# Fitting a helical minibinder to an anti-anti-sigma factor

The chemical problem at this site is a mixed surface. Methionine, leucine and alanine offer nonpolar area to bury, but among them sit a glutamine, arginines and an aspartate. A binder has to cover the greasy parts without stranding polar groups that would otherwise be solvated.

The target is an anti-anti-sigma regulatory factor from Rhodanobacteraceae: MRDRSGEVGRMGSGSKNGAAGKGATTIRLPADCRMAELPALREQCLATSSSTLDATAVERVDTAALQLLVAFHRDALARGGKITWAGVSTPLREAAERLGLTKALALPASLPA

The starting design is a 74-residue minibinder: SRETFELEAELIEEIIRKYEETGEIEWPSEEELEKYPEEVRELIRDYKSFFGNSSEAYKFLKMRYEILLEILNN

Backbone model:
Amino acid sequence: MRDRSGEVGRMGSGSKNGAAGKGATTIRLPADCRMAELPALREQCLATSSSTLDATAVERVDTAALQLLVAFHRDALARGGKITWAGVSTPLREAAERLGLTKALALPASLPA
Amino acid sequence: SRETFELEAELIEEIIRKYEETGEIEWPSEEELEKYPEEVRELIRDYKSFFGNSSEAYKFLKMRYEILLEILNN
């Protein structure tokens, strides 16, 4: 059973592709993602060159908060790092689309289900 | 929409220009905002309510303006 051989190596294409769970700091965005929540988030993002954001719980987001997140992305790139997304809720993606920010936020592609 | 982005860019450009001339952010009045679609009015109100200091508002509006220009040039 625990044969890491092939058919699978199989596992070889296991759900886990090495990169998953790479343990870096993952920062969770709250369900009500308001401007008041972003100063602490900014500090966390600025303390490292690269951060991963988990936005799967976001139910509401302020328009200005999304634009501050763009600033966080630009700042990280300027420092030689990047900000990536572990997940993005539908409400956050829709708000970003309405504001024209999907590219600026580097949101993951909206994959077909 | 593209039209909404164009209108927002026009408003932001005026705000930025006034800051560069006077050192202060002057937000449009509610009366001036009545000329604009509701989406644009809500955005400006959000920006106004968030920033309590002209220097921070200016930096933010410059970045937003750059993004709007990129959108509109595509």

All structures and binding changes here come from prediction, not experiment. Each variant is built on the best design so far, called the template, and compared with it.

## 1. Position 5

Replacing F with R at position 5 lowers computed binding. In the template, this helix 1 phenylalanine rests against target L99 and G100, while the variant cannot be placed reliably. A charged side chain is probably a poor cover for that nonpolar patch, so F5 stays.

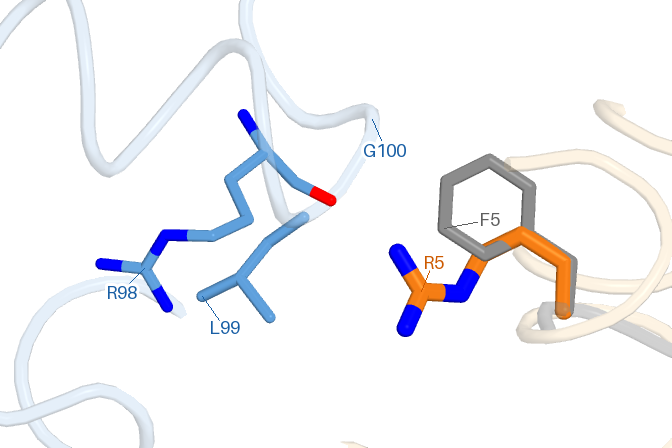
F to R at position 5, with the variant laid onto the earlier pose near target R98, L99 and G100 (old side chain gray, new one orange, target residues blue). Throughout, dashed lines are the polar contacts of just the one model drawn; the text follows the consensus of the predictions, so the two can differ.

## 2. Positions 48 and 64

K to R at position 48, together with R to L at position 64, gives a large predicted gain. Neither residue at 48 keeps a steady target contact. In helix 4, R64 hydrogen bonds to target Q67 and the L99 backbone, whereas L64 only packs against Q67.

The pose also shifts. Binder E8 gains a hydrogen bond to Q67, and binder L43 gains target A64 while leaving L99. Binder D46 loses its hydrogen bond to target T63 and ends up near the like charge of target D62. Leucine may let the helices settle better, but neither replacement is tested alone. Both enter the template.

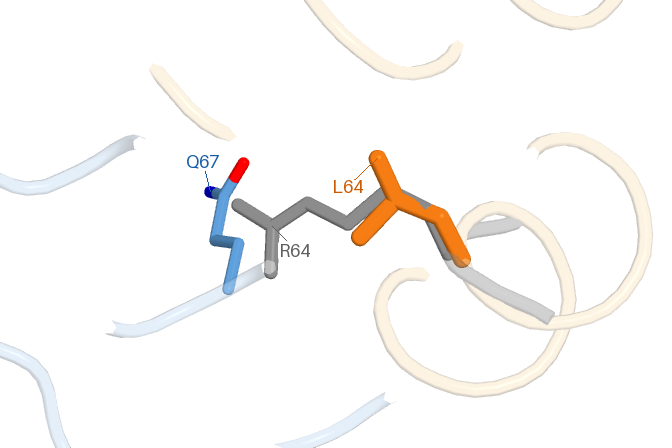
R to L at position 64 beside target Q67, with the old binder laid onto the new pose.

## 3. Position 59

With K to E at position 59, the variant ranks lower. The helix 4 lysine forms a salt bridge with target D75, and glutamate finds no lasting partner. Losing that attraction is the likely cost, and K59 is kept.

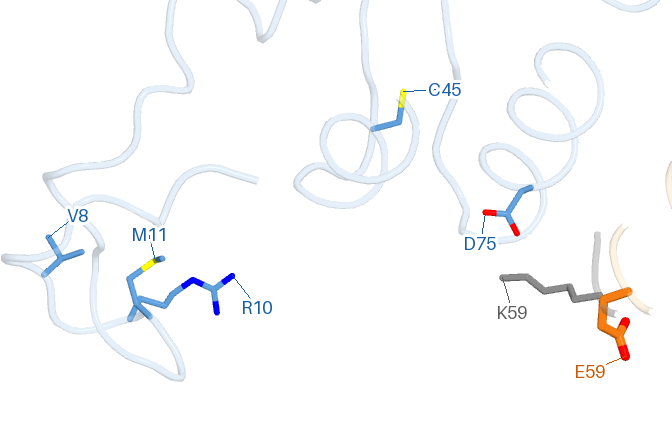
K to E at position 59, shown with target residues including R10, C45 and D75.

## 4. Position 8

Computed binding goes up with E to Q at position 8. The glutamate hydrogen bonds to target Q67, while the glutamine only grazes it in this model, so the direct contact does not explain the gain. Removing a charge at the interface may help, as may new packing of binder F50 on target L38 and binder M63 on target A71. Q8 joins the template.

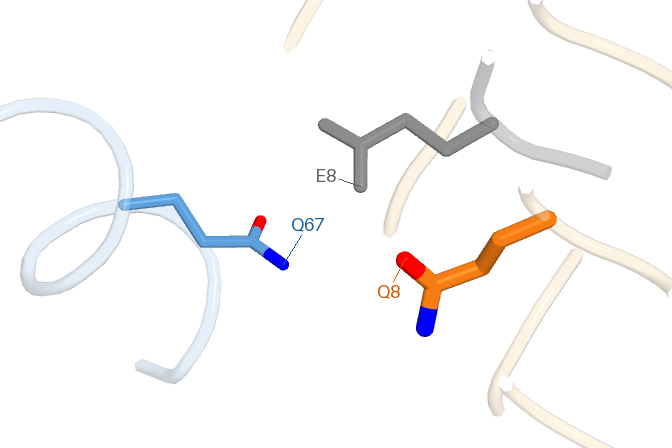
E to Q at position 8, next to target Q67.

## 5. Position 60

F to L at position 60 brings a predicted loss. The helix 4 ring lies across target Q67, L68 and A71, whereas leucine sits over A71, F72 and D75. New contacts elsewhere do not compensate, which suggests that being hydrophobic is not enough here. The template is unchanged.

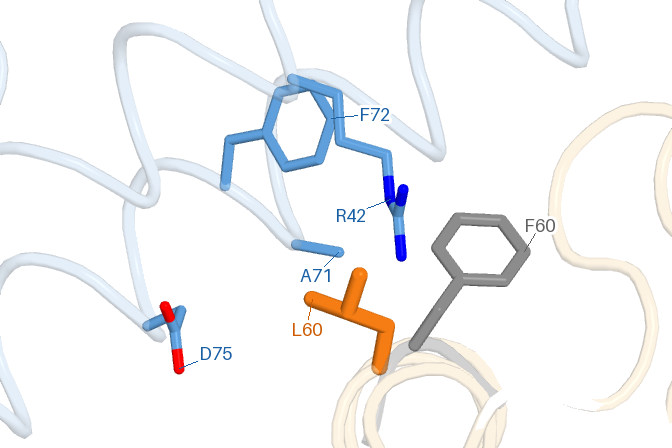
F to L at position 60 near target R42, A71, F72 and D75, with the old binder laid onto the new pose.

## 6. Position 60

The variant with F to E at position 60 ranks below the template. Glutamate forms a salt bridge with target R42 but gives up the ring's packing, and binder L43 comes off target T63 and A64. The ion pair apparently cannot repay the lost burial, so F60 remains.

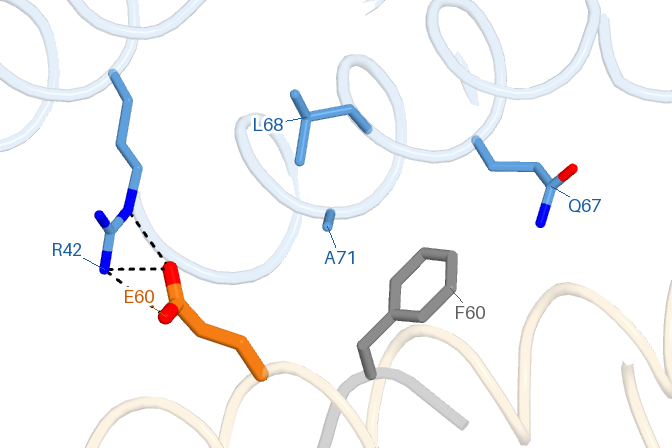
F to E at position 60, with target R42, Q67, L68 and A71.

## 7. Position 60

For F to A at position 60, computed binding drops sharply. Alanine makes no steady contact, and binder M63 loses its packing on target R74. Leucine and glutamate at least reach the target, which may be why they cost less. The template keeps its phenylalanine.

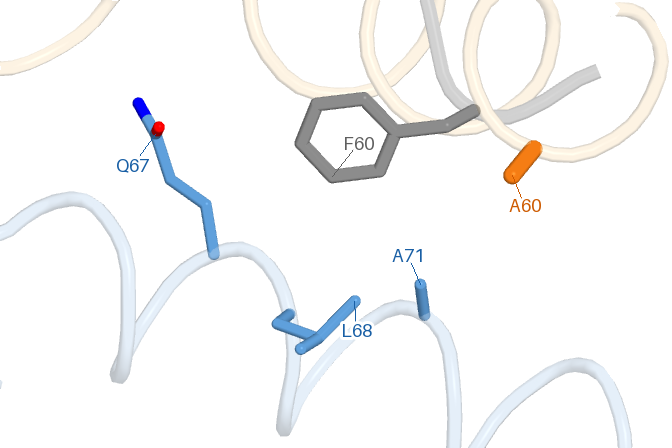
F to A at position 60, facing target Q67, L68 and A71.

## 8. Positions 59 and 71

Combining K to A at position 59 with I to F at position 71 lowers the ranking. Alanine drops the salt bridge to target D75, while the new ring near the end of helix 4 touches target G100 just as isoleucine does. The missing bridge would fit variant 3, though the two effects cannot be separated. Neither replacement is kept.

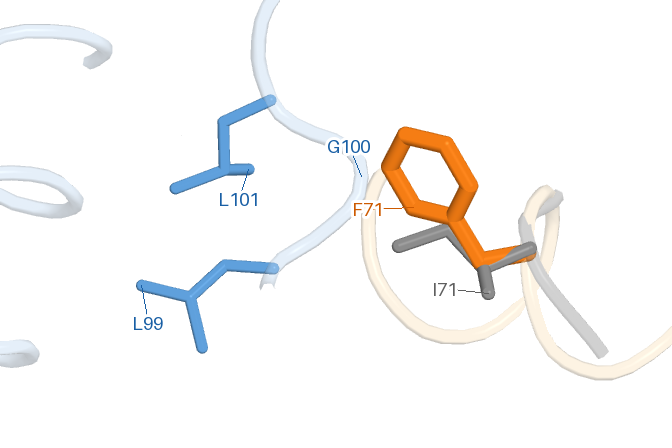
I to F at position 71, beside target L99, G100 and L101.

## 9. Position 50

F to L at position 50 produces a large predicted loss. From helix 3, the phenylalanine contacts target M35, L38, P39 and L68. Leucine keeps the others but misses L38. This hydrophobic cluster seems to need the reach and flat face of the ring, and F50 stays.

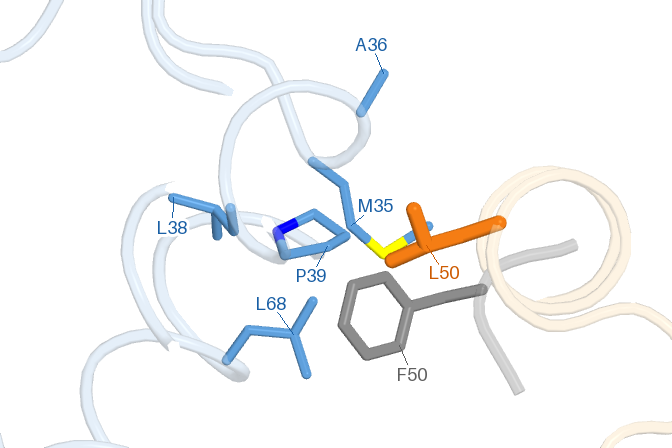
F to L at position 50, among target M35, A36, L38, P39 and L68.

## 10. Positions 47 and 60

A variant carrying Y to M at position 47 and F to L at position 60 ranks much lower. In helix 3, Y47 packs on target A64 and hydrogen bonds to Q67, while methionine touches M35 instead. L60 has no stable contact here. The leucine alone costs less in variant 5, so removing the tyrosine probably adds to the damage. Both replacements are dropped.

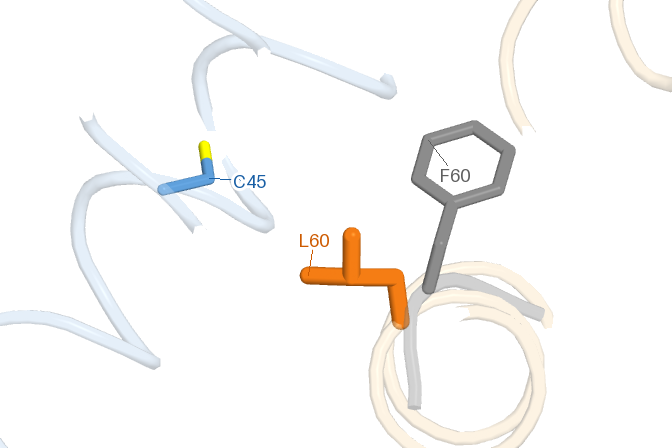
F to L at position 60 with target C45, the old binder laid onto the new pose.

## 11. Position 46

D to S at position 46 yields a predicted gain. The helix 3 aspartate presses against target M35 and A64, which the smaller serine hardly reaches, and binder F51 gains packing on target R42. Plausibly, this relieves the cost of holding a carboxylate against nonpolar groups, with the acidic target D62 also nearby in variant 2. S46 is carried forward.

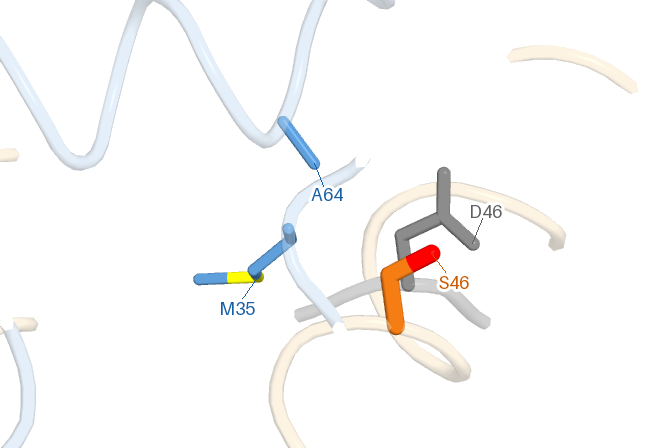
D to S at position 46, near target M35 and A64.

## 12. Position 64

Computed binding falls steeply with L to M at position 64. Both side chains pack against target Q67, and the only contact lost is between binder F50 and target A36. That hardly explains so large an effect, although branched leucine may hold the pose better than flexible methionine. L64 stays.

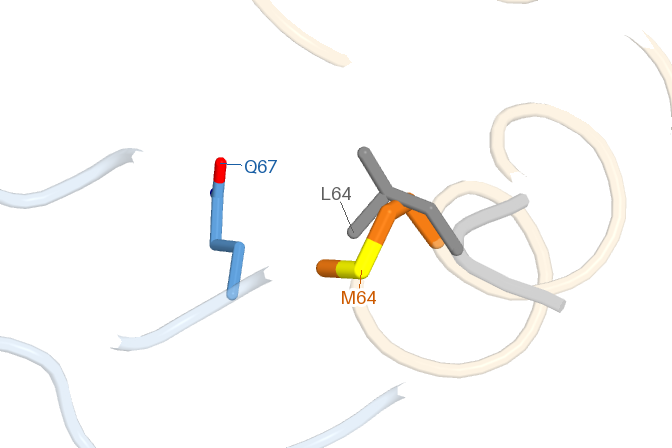
L to M at position 64, against target Q67.

## 13. Positions 8 and 47

Q to M at position 8, paired with Y to G at position 47, ranks far below the template. There, both Q8 and Y47 hydrogen bond to target Q67, and Y47 also packs on M35. The variant has no dependable pose. It removes both hydrogen-bonding groups, and glycine may also weaken helix 3, but the blame cannot be divided. Neither replacement is adopted.

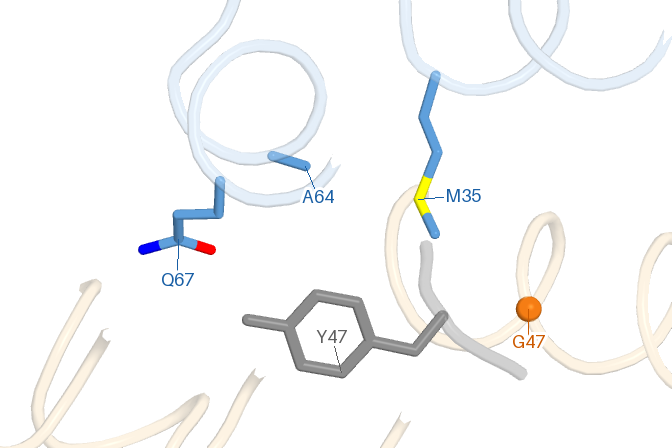
Y to G at position 47, with target M35, A64 and Q67.

## 14. Position 43

With L to M at position 43, computed binding goes down. The helix 3 leucine covers target T63 and A64, while methionine retains only T63. The branched shape probably fits these small residues better, so L43 is retained.

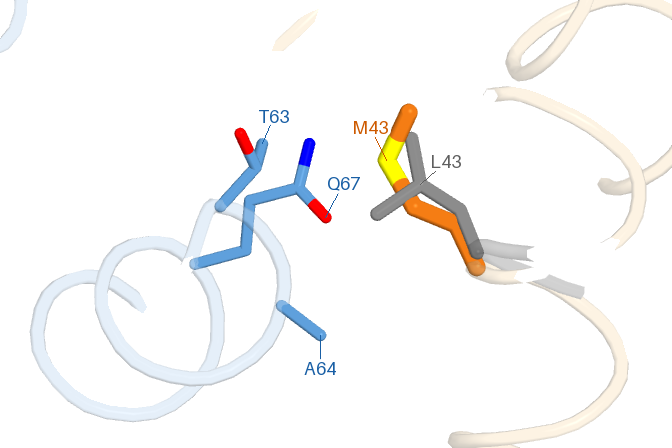
L to M at position 43, near target T63, A64 and Q67.

## 15. Position 70

A large predicted loss follows E to M at position 70. The helix 4 glutamate forms a salt bridge with target R74, and methionine makes no lasting contact. Binder F50, F51 and F60 also lose contacts with target A36, R42 and M35, respectively, suggesting that the bridge steadies the wider interface. E70 stays.

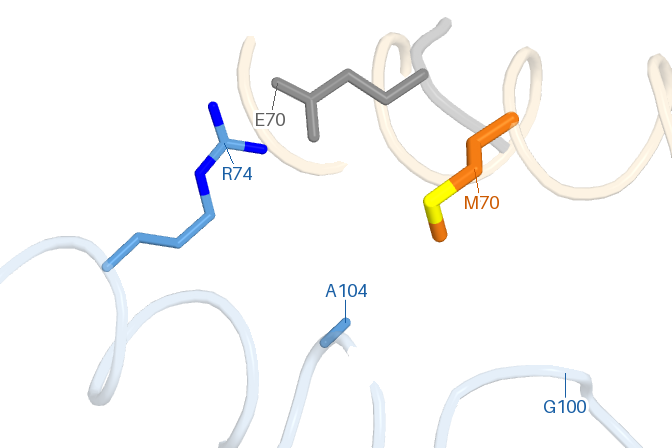
E to M at position 70, with target R74, G100 and A104.

## 16. Positions 47 and 50

Y to D at position 47 plus F to K at position 50 sends computed binding far down. In the template, Y47 engages target M35 and Q67. F50 spans M35, A36, L38, P39, R42 and L68, and also makes a backbone hydrogen bond with R42. The variant's placement is uncertain, but putting charges against this largely nonpolar surface is a likely cause. The template stands.

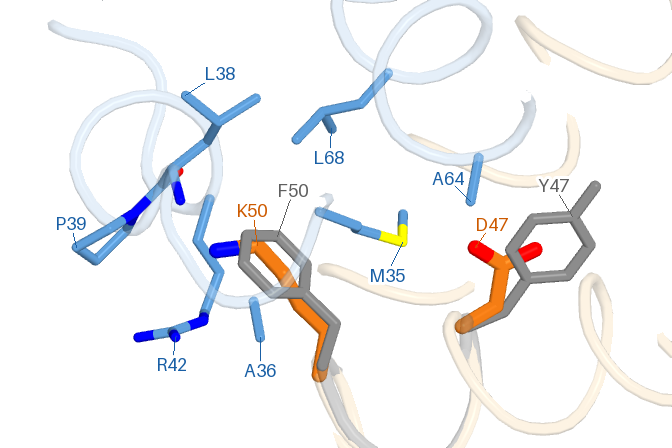
Y to D at position 47 and F to K at position 50, with the variant laid onto the earlier pose near target M35, L38, P39, R42, A64 and L68.

## What this target wants

The best design is variant 11, which carries Q8, S46, R48 and L64. It ranks far above the start in predicted binding and has a confidently modelled interface.

Final sequence: SRETFELQAELIEEIIRKYEETGEIEWPSEEELEKYPEEVRELIRSYRSFFGNSSEAYKFLKMLYEILLEILNN

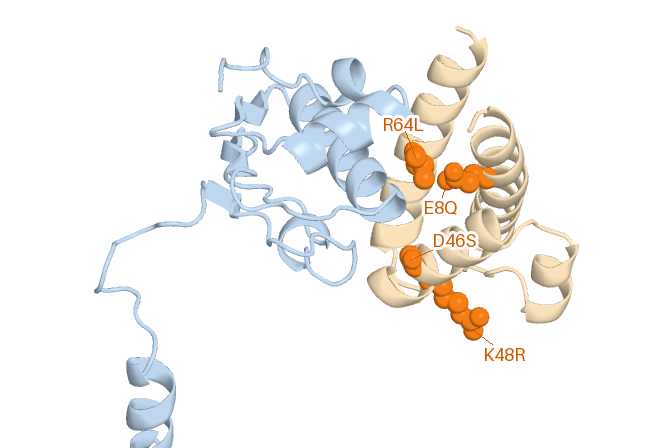
The final complex, with the target pale blue, the binder pale orange and side chains that differ from the start as orange spheres.

The predictions favor an aromatic core, with binder F50 in the target's M35, L38, P39 and L68 cluster and binder F60 over M35, L68 and A71. Around it, binder F5 covers target L99, and leucine outperforms methionine at both position 43, on target T63 and A64, and position 64, on Q67.

For the polar groups, the models favor neutral hydrogen-bonding partners for target Q67, supplied by binder Q8 and Y47, though Y47 is only ever replaced alongside another residue. They also favor an acid at binder position 70 facing target R74. Lysine is worth keeping at binder position 59, even though its bridge to target D75 is not a steady feature of the final model. At position 46, small neutral serine is preferred to aspartate.

The changes to avoid, going by the predictions, are shrinking the core rings, placing charges on the nonpolar patches, and trading good packing for a new salt bridge.